Antibody Fv design against a DjlA N-terminal domain-containing protein

The target is a co-chaperone DjlA N-terminal domain-containing protein from Oxalobacteraceae, possibly just one domain of it. Its site combines nonpolar helical surface with two loops, one rich in acidic residues. Every structure here is a computed model, and every binding outcome is a prediction rather than a measurement.

Target sequence: MRTYPSNSHKAICRLLALTMIVDGRLAPQELKALHHSGLLRRLEISEDVFDETAGELCQDLLAGATDLDAGDVELDPELIDRLLGEVDSPLLRLLVLQGMLDIVRADKVIDHRERRLLRRATNAWTAVDESSLTGT

Starting Fv: VH: EVKLQQSGAELVKPGASVKLSCTASGFTYSLVSFHWVKQRPGQGLEWIGRIAHQPGITKYDPKFQGKATITVDMYSNIAYLRLTSLTSEDTAVYYCGRRNLISRRELWGAGTTVTVSS VL: DIELTQSPSSVPVTLGESVSISCRSSTSYVNRYGRNLLYWFLQRPGQSPQLLIYYASNRQSGVSDRFSGSGSGTDFTLRISRVEAGDFGVYYCLQSNKGLRTFGSGTKLEIK

In silico complex, binder last:
Amino acid sequence: MRTYPSNSHKAICRLLALTMIVDGRLAPQELKALHHSGLLRRLEISEDVFDETAGELCQDLLAGATDLDAGDVELDPELIDRLLGEVDSPLLRLLVLQGMLDIVRADKVIDHRERRLLRRATNAWTAVDESSLTGT
Amino acid sequence: EVKLQQSGAELVKPGASVKLSCTASGFTYSLVSFHWVKQRPGQGLEWIGRIAHQPGITKYDPKFQGKATITVDMYSNIAYLRLTSLTSEDTAVYYCGRRNLISRRELWGAGTTVTVSS
Amino acid sequence: DIELTQSPSSVPVTLGESVSISCRSSTSYVNRYGRNLLYWFLQRPGQSPQLLIYYASNRQSGVSDRFSGSGSGTDFTLRISRVEAGDFGVYYCLQSNKGLRTFGSGTKLEIK
Repeated sequence: MRTYPSNSHKAICRLLALTMIVDGRLAPQELKALHHSGLLRRLEISEDVFDETAGELCQDLLAGATDLDAGDVELDPELIDRLLGEVDSPLLRLLVLQGMLDIVRADKVIDHRERRLLRRATNAWTAVDESSLTGT
Repeated sequence: EVKLQQSGAELVKPGASVKLSCTASGFTYSLVSFHWVKQRPGQGLEWIGRIAHQPGITKYDPKFQGKATITVDMYSNIAYLRLTSLTSEDTAVYYCGRRNLISRRELWGAGTTVTVSS
Repeated sequence: DIELTQSPSSVPVTLGESVSISCRSSTSYVNRYGRNLLYWFLQRPGQSPQLLIYYASNRQSGVSDRFSGSGSGTDFTLRISRVEAGDFGVYYCLQSNKGLRTFGSGTKLEIK
């Protein structure tokens, strides 16, 4: 799994792309929901950067799956926490969470892996600390 | 729902080649592997090999190296099995399986019958 | 290379009874994540294979809890409780070792 700079466009795009593929597919409804949300435009992120990042994520995940084992992708909690840690701005965390929620709700089918990813992001980013005083 | 569609039955002569296809309706961006399985009449299942969609990494049972070639079209998500130098031993039903590498859900096609006859 | 031996080769079973099917591998293999790469399939008459159990004991989505897998190392068991009409067919174990997969010889579950 390659590393992106903190709060970079690719770090953000990777979390959004991960949310789309956590059930093992990139559904048209999820992709349409992301583009219609205007989230990428508000962040000044091009669709080309998103598509490139999604491809890089798939390559990195697949390389780990095809190495010496059963060919399944393993999403270790430590890996997920590392990817979540690449976004440390409180404002960007809220925008990314909103984008992740929009993606998950797009087809009205919520996979348990999507719920687990959202729960882990919420716990990591909205734990009781100073940043929680800026909203509500 | 995603369903696997396999190409139609093949009647071929010894020494010929055949190319079977396996199509899933749905998306091009998928973390999947395609598996091919052989079943001769009245016999058990034999794993031929698999291809991981990206970057197209293949693995074969040594018994099928030189006999079988597995490919995938990255743009259409169609997996192929090519069998060469056909003999009566190749008369079988060939099943295609698609495994989602994250959810670990598998979908299977109904099989393609290949009959090698003179 | 891997050899998988299933026993029994055939077992007649009355509806509502429980049955156990055995799979023995010539090779003990655990991947780098600690997973036993052993799978169980059912092939009903005239149908394609259906995955029931992956990683020795994990049920595939949509598979009844009447099916349970157990075992490690070289010895694995599939248990089917309260056998129903839809459970009859041939059961195959499959082991993956460094990307190579081998099917077992099969166990036919027949109505008694």

Binder residues carry H: for the heavy chain or L: for the light chain, and target residues have no prefix. Numbering is sequential along each chain. Each trial is compared with the parent sequence, the best design up to that point.

At the start, CDR-H1 lies against Leu26, Cys58 and Leu61, and CDR-H2 against Leu62 and Thr66. CDR-H3 bridges the loop around Gly24 and the acidic loop around Asp72, which the light chain also contacts.

With H:Q54F, the modelled interaction gets weaker. The CDR-H2 glutamine only grazes Cys58 and Leu62, whereas phenylalanine packs against Leu62. However, H:Ala52 loses Leu62 and H:Ile102 loses Val22, so the ring may be displacing existing packing more than adding to it.

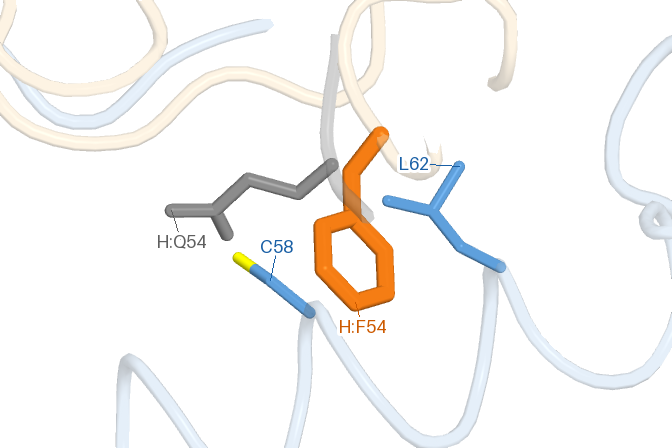
H:Q54F near Cys58 and Leu62, with the old side chain in gray, the new one in orange and target residues in blue. The close-ups each come from a single predicted structure, whose polar contacts are dashed; a bond that most other predictions lack is treated as absent in the text.

H:I102R leaves predicted binding about the same. This CDR-H3 isoleucine rests against Ile21, Val22, Gly24 and Val73. Arginine gives up Ile21, reaches Asp23 and Leu75, and hydrogen-bonds to the backbones of Val22 and Val73. The pose shifts and the new positive charge sits near Arg113, which may cancel the gains.

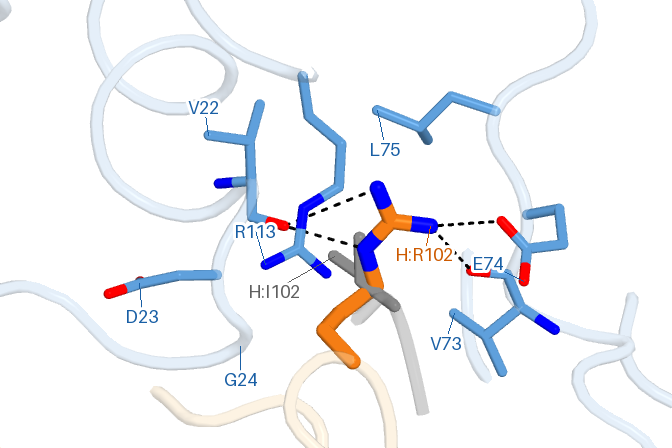
H:I102R among Val22, Asp23, Gly24, Val73 and Arg113.

The L:Y55K variant is predicted to bind far more weakly. The CDR-L2 tyrosine hydrogen-bonds to Asp72, and with lysine the complex has no reliable pose. A positive charge beside an acidic loop is apparently no substitute, though the new contacts cannot be judged.

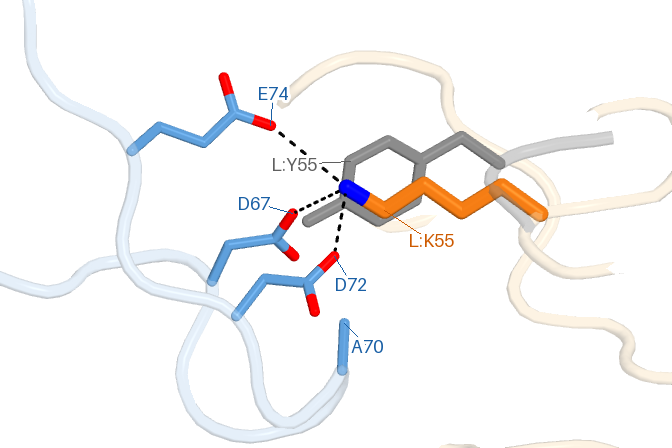
L:Y55K with Asp67, Ala70, Asp72 and Glu74.

L:Y55V also makes the modelled interaction much weaker, again without a trustworthy pose. Valine is short and cannot make the side-chain bond to Asp72. Both results suggest that this parent sequence depends on the tyrosine's shape or hydroxyl.

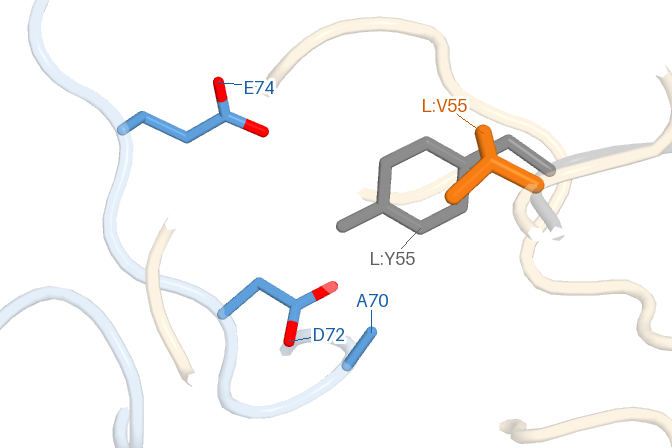
L:Y55V laid onto the parent sequence's pose, beside Ala70, Asp72 and Glu74.

Predicted binding weakens with L:N31H in CDR-L1. Asparagine lies against Asp69, while the bulkier histidine meets Ala70 instead. The pose moves and both H:Ala52 and H:Pro55 come off Leu62, so the cost may fall on the heavy chain.

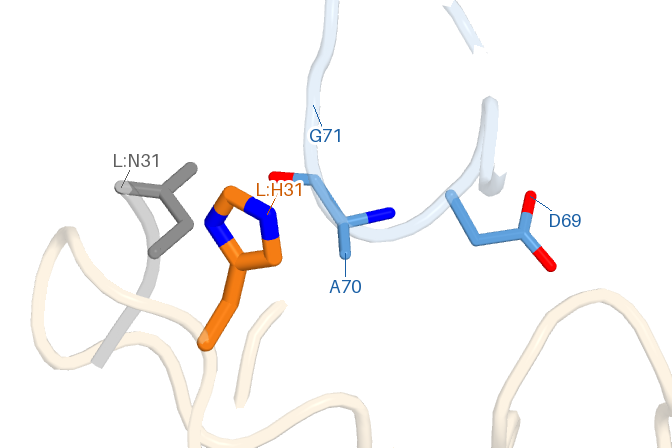
L:N31H beside Asp69, Ala70 and Gly71.

H:F27W makes little difference to the modelled interaction. The larger CDR-H1 ring keeps phenylalanine's contact with Leu26 and extends to Arg25, which H:Arg105 now also touches, while H:Ala52 loses Leu62. There seems to be room here but no net benefit from filling it.

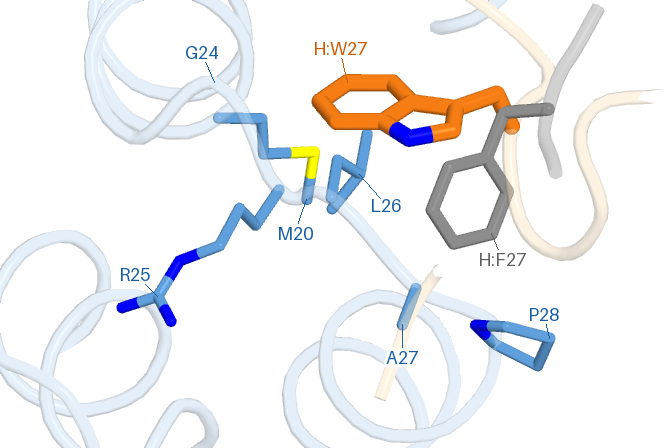
H:F27W next to Arg25 and Leu26.

With H:L101H, the design is predicted to bind more tightly. In CDR-H3, leucine packs against Asp72 and Val73 and bonds to Val73 backbone to backbone. Histidine keeps that bond, reaches Leu62, and adds hydrogen bonds to Asp72 and the Gly71 backbone. A polar ring plausibly suits this boundary between helix and acidic loop, even though H:Asn100 lets go of Gly24. The edit enters the parent sequence.

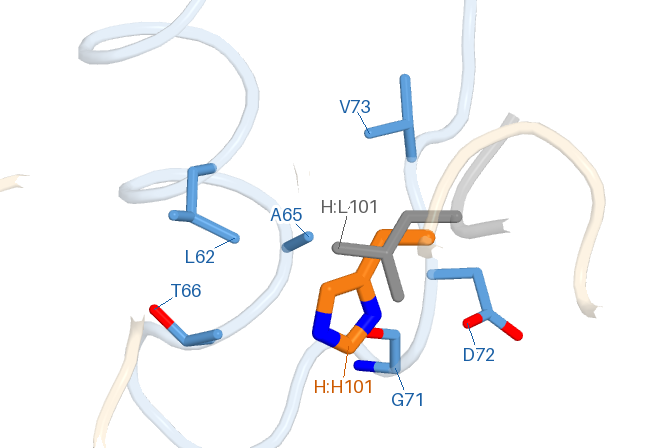
H:L101H with Leu62, Gly71, Asp72 and Val73.

H:T28V + H:N100S + H:I102V weakens the modelled interaction. H:Val28 touches Pro28 as threonine did, and H:Ser100 remains marginal at Asp72. The shorter H:Val102 keeps Val73 but loses Ile21, and H:Gln54 loses a contact with Gln59. Reduced packing is a possible cause, but no edit is isolated.

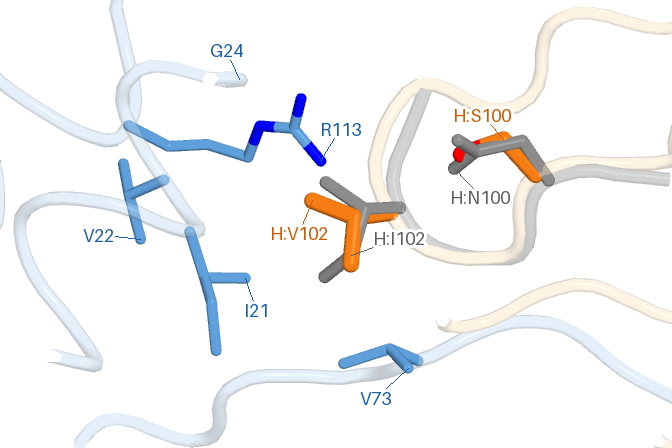
H:I102V + H:N100S near Ile21, Val22, Gly24, Val73 and Arg113.

For L:R32F + L:R35K + L:N97Y, predicted binding is far weaker. In CDR-L1, L:Arg32 loses its hydrogen bond to the Gly64 backbone and L:Arg35 its salt bridge to Glu74, while CDR-L3 gives up a faint touch on Asp69. No replacement makes a steady contact, even the lysine that retains the charge. The pose shifts, bringing H:Arg104 near Arg113 and H:Arg105 near Arg25. Lost polar bonds and repulsion may both contribute, and the edits cannot be separated.

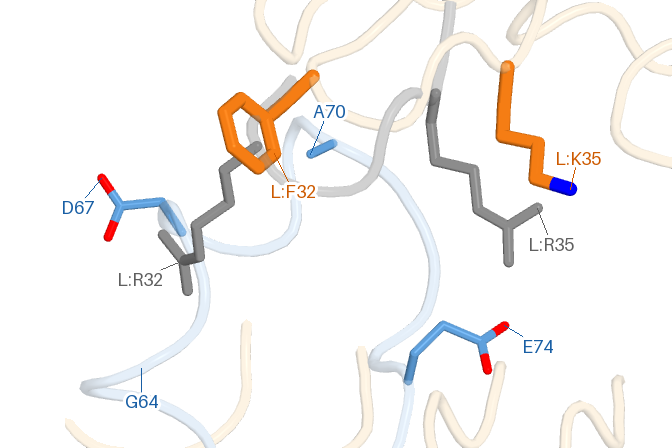
L:R32F + L:R35K with Gly64, Asp67, Ala70 and Glu74.

L:Y55N is predicted to bind more weakly. Tyrosine here hydrogen-bonds to both the side chain and backbone of Asp72, which asparagine hardly reaches. H:His101 also loses its packing on Asp72. Polarity without tyrosine's length seems insufficient in this parent sequence.

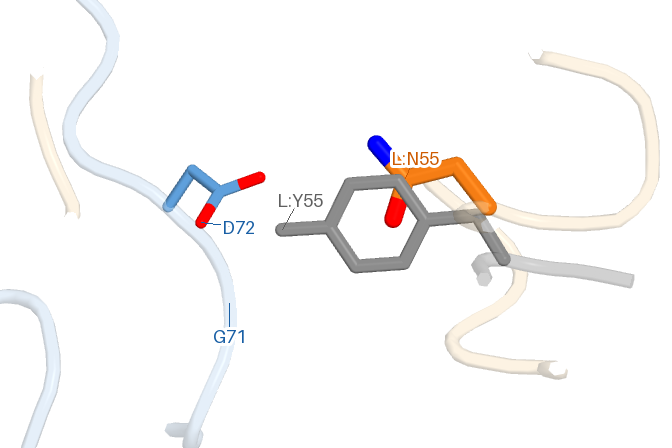
L:Y55N beside Gly71 and Asp72.

The modelled interaction gets stronger with H:I57T. The CDR-H2 isoleucine has no steady partner in the current parent sequence, whereas threonine hydrogen-bonds to Asp67. H:Arg50 trades a bond to the Thr66 backbone for a salt bridge with Asp67, and L:Tyr29 and L:Asn31 engage Asp69. A small hydroxyl side chain probably suits this acidic edge better than a hydrocarbon. The edit is carried forward.

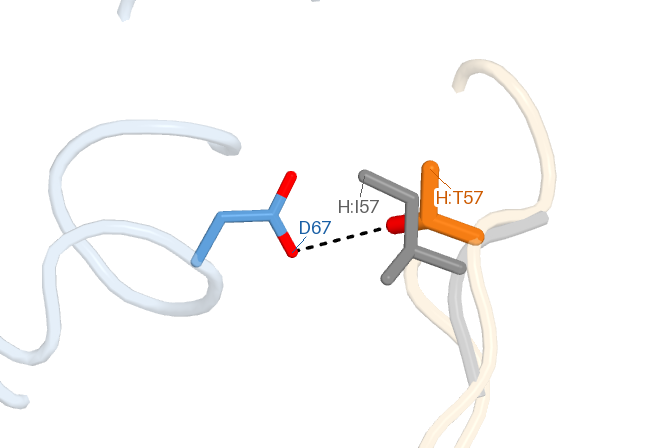
H:I57T next to Asp67.

Repeated on this new parent sequence, L:Y55N leaves predicted binding essentially unchanged. Tyrosine's contacts with Gly71 and Asp72 disappear and asparagine makes no steady replacement, although L:Leu37 picks up Gly71. The local contacts do not explain the tolerance; the added hold on Asp67 and Asp69 may reduce reliance on the tyrosine. The parent sequence keeps it.

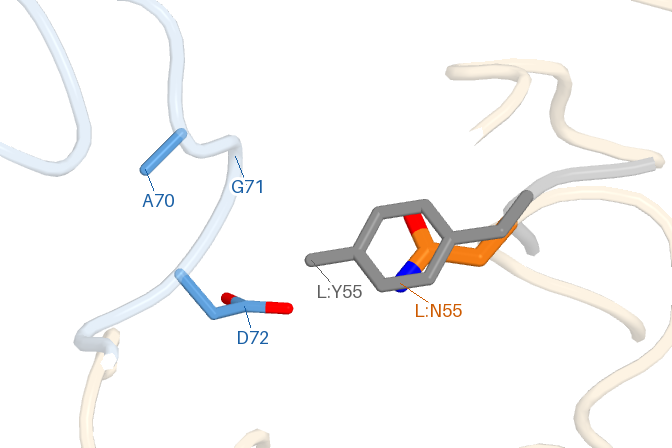
L:Y55N near Ala70, Gly71 and Asp72.

With H:Y29S, the modelled interaction gets much weaker. This CDR-H1 tyrosine lies across Leu26, Leu31, Ala54, Gly55 and Cys58 of the target and hydrogen-bonds to the Asp51 backbone. Serine holds none of these, the pose shifts, and H:Leu31 leaves Cys58. New salt bridges to Asp69 do not compensate, suggesting that the large side chain anchors the loop on nonpolar surface.

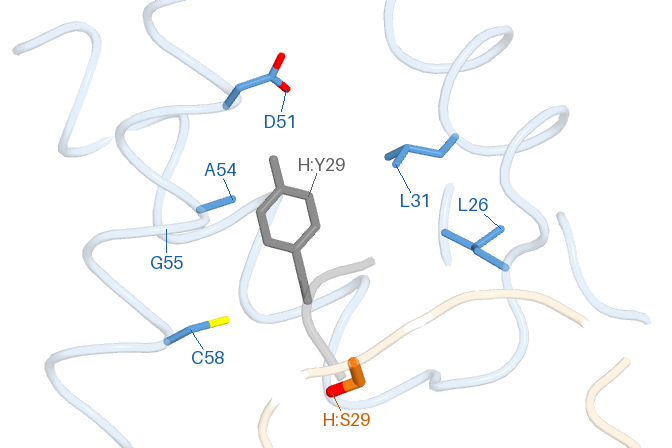
H:Y29S among the target's Leu26, Leu31, Asp51, Ala54, Gly55 and Cys58.

H:H101L + H:S103T + L:N31D is predicted to bind more tightly. Restoring H:Leu101 gives up histidine's side-chain hydrogen bonds but keeps the backbone bond to Val73. H:Thr103 packs against Asp23, where serine only brushed Arg113. L:Asp31 loses asparagine's bonds to the Asp69 and Ala70 backbones, and the bonds to Asp67 go too. Meanwhile, H:Tyr29 and H:Leu31 gain backbone-to-backbone bonds with Leu26 and Gly24. Better seating of CDR-H1 may outweigh the losses, but no single edit can take the credit. All three are kept.

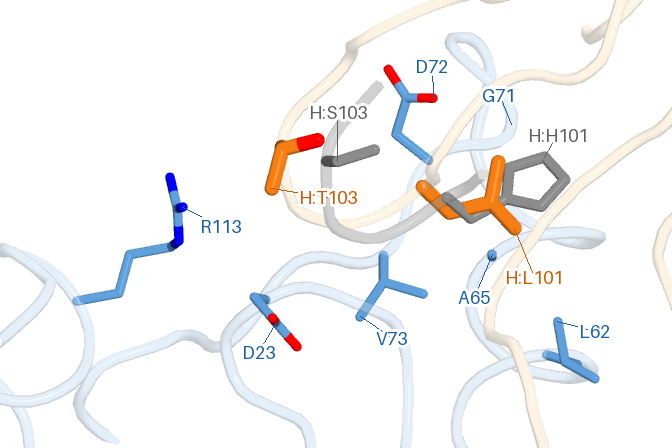
H:H101L + H:S103T with Asp23, Leu62, Gly71, Asp72, Val73 and Arg113.

Predicted binding falls sharply with H:Y29F + H:N100S + L:Y39E, and no dependable pose emerges. In the parent sequence, H:Tyr29 packs on Leu26 and Cys58 and bonds to the Gly55 backbone, H:Asn100 bonds to the Asp23 backbone, and L:Tyr39 grazes Ala70. Removing the hydroxyl, shortening the asparagine or placing a negative charge near the acidic loop could each be responsible.

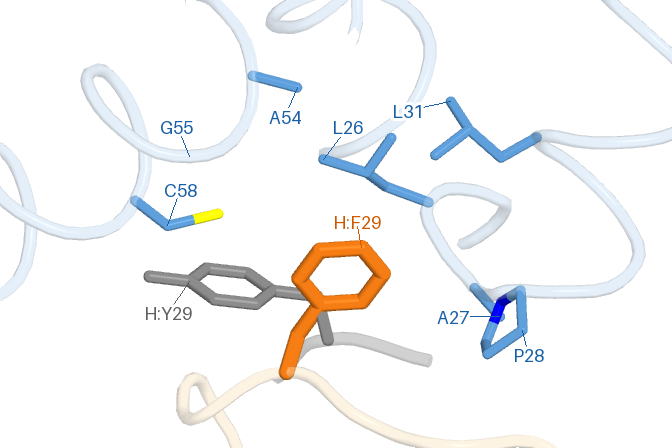
H:Y29F with Leu26, Ala54, Gly55 and Cys58.

The best design overall carries H:I57T + H:S103T + L:N31D, with H:Leu101 as at the start. It has a confidently modelled interface and is predicted to bind far more tightly than the starting Fv.

Final Fv: VH: EVKLQQSGAELVKPGASVKLSCTASGFTYSLVSFHWVKQRPGQGLEWIGRIAHQPGTTKYDPKFQGKATITVDMYSNIAYLRLTSLTSEDTAVYYCGRRNLITRRELWGAGTTVTVSS VL: DIELTQSPSSVPVTLGESVSISCRSSTSYVDRYGRNLLYWFLQRPGQSPQLLIYYASNRQSGVSDRFSGSGSGTDFTLRISRVEAGDFGVYYCLQSNKGLRTFGSGTKLEIK

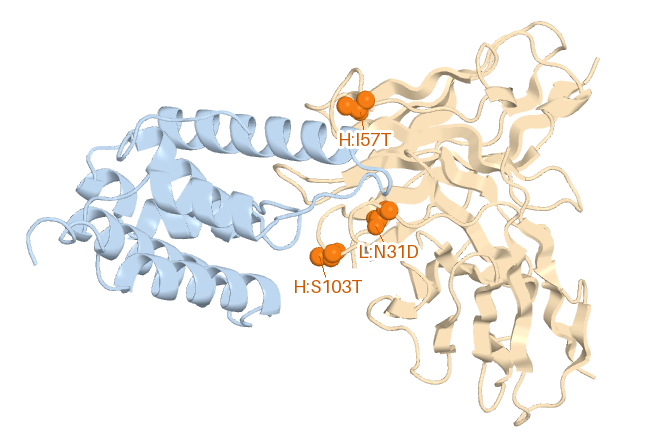
The final complex, with the target in pale blue, the binder in pale orange and side chains that differ from the start as orange spheres.

The predictions favor a binder that covers the nonpolar patch of Ile21, Leu26, Cys58, Leu61 and Leu62 while pairing with the backbone of both loops. H:Tyr29 and H:Leu31 supply much of that packing and bond to Leu26 and Gly24. H:Leu101 pairs with the Val73 backbone, and histidine also serves there, with H:Ile102 and H:Thr103 packing alongside. Threonine is preferred to isoleucine at H:57.

At Asp72 and Glu74, the favored design presents long, positive side chains from H:Arg99, H:Arg104 and L:Arg35. Tyrosine hydroxyls from L:Tyr29, L:Tyr55 and L:Tyr33 meet Asp69, Asp72 and Asp76, although the need for L:Tyr55 depends on the rest of the interface.

The predictions argue against serine at H:29, lysine or valine at L:55, and bulky rings at H:54 or L:31. They also suggest caution with extra positive charge near Arg25 or Arg113, and with replacing both CDR-L1 arginines L:Arg32 and L:Arg35 at once.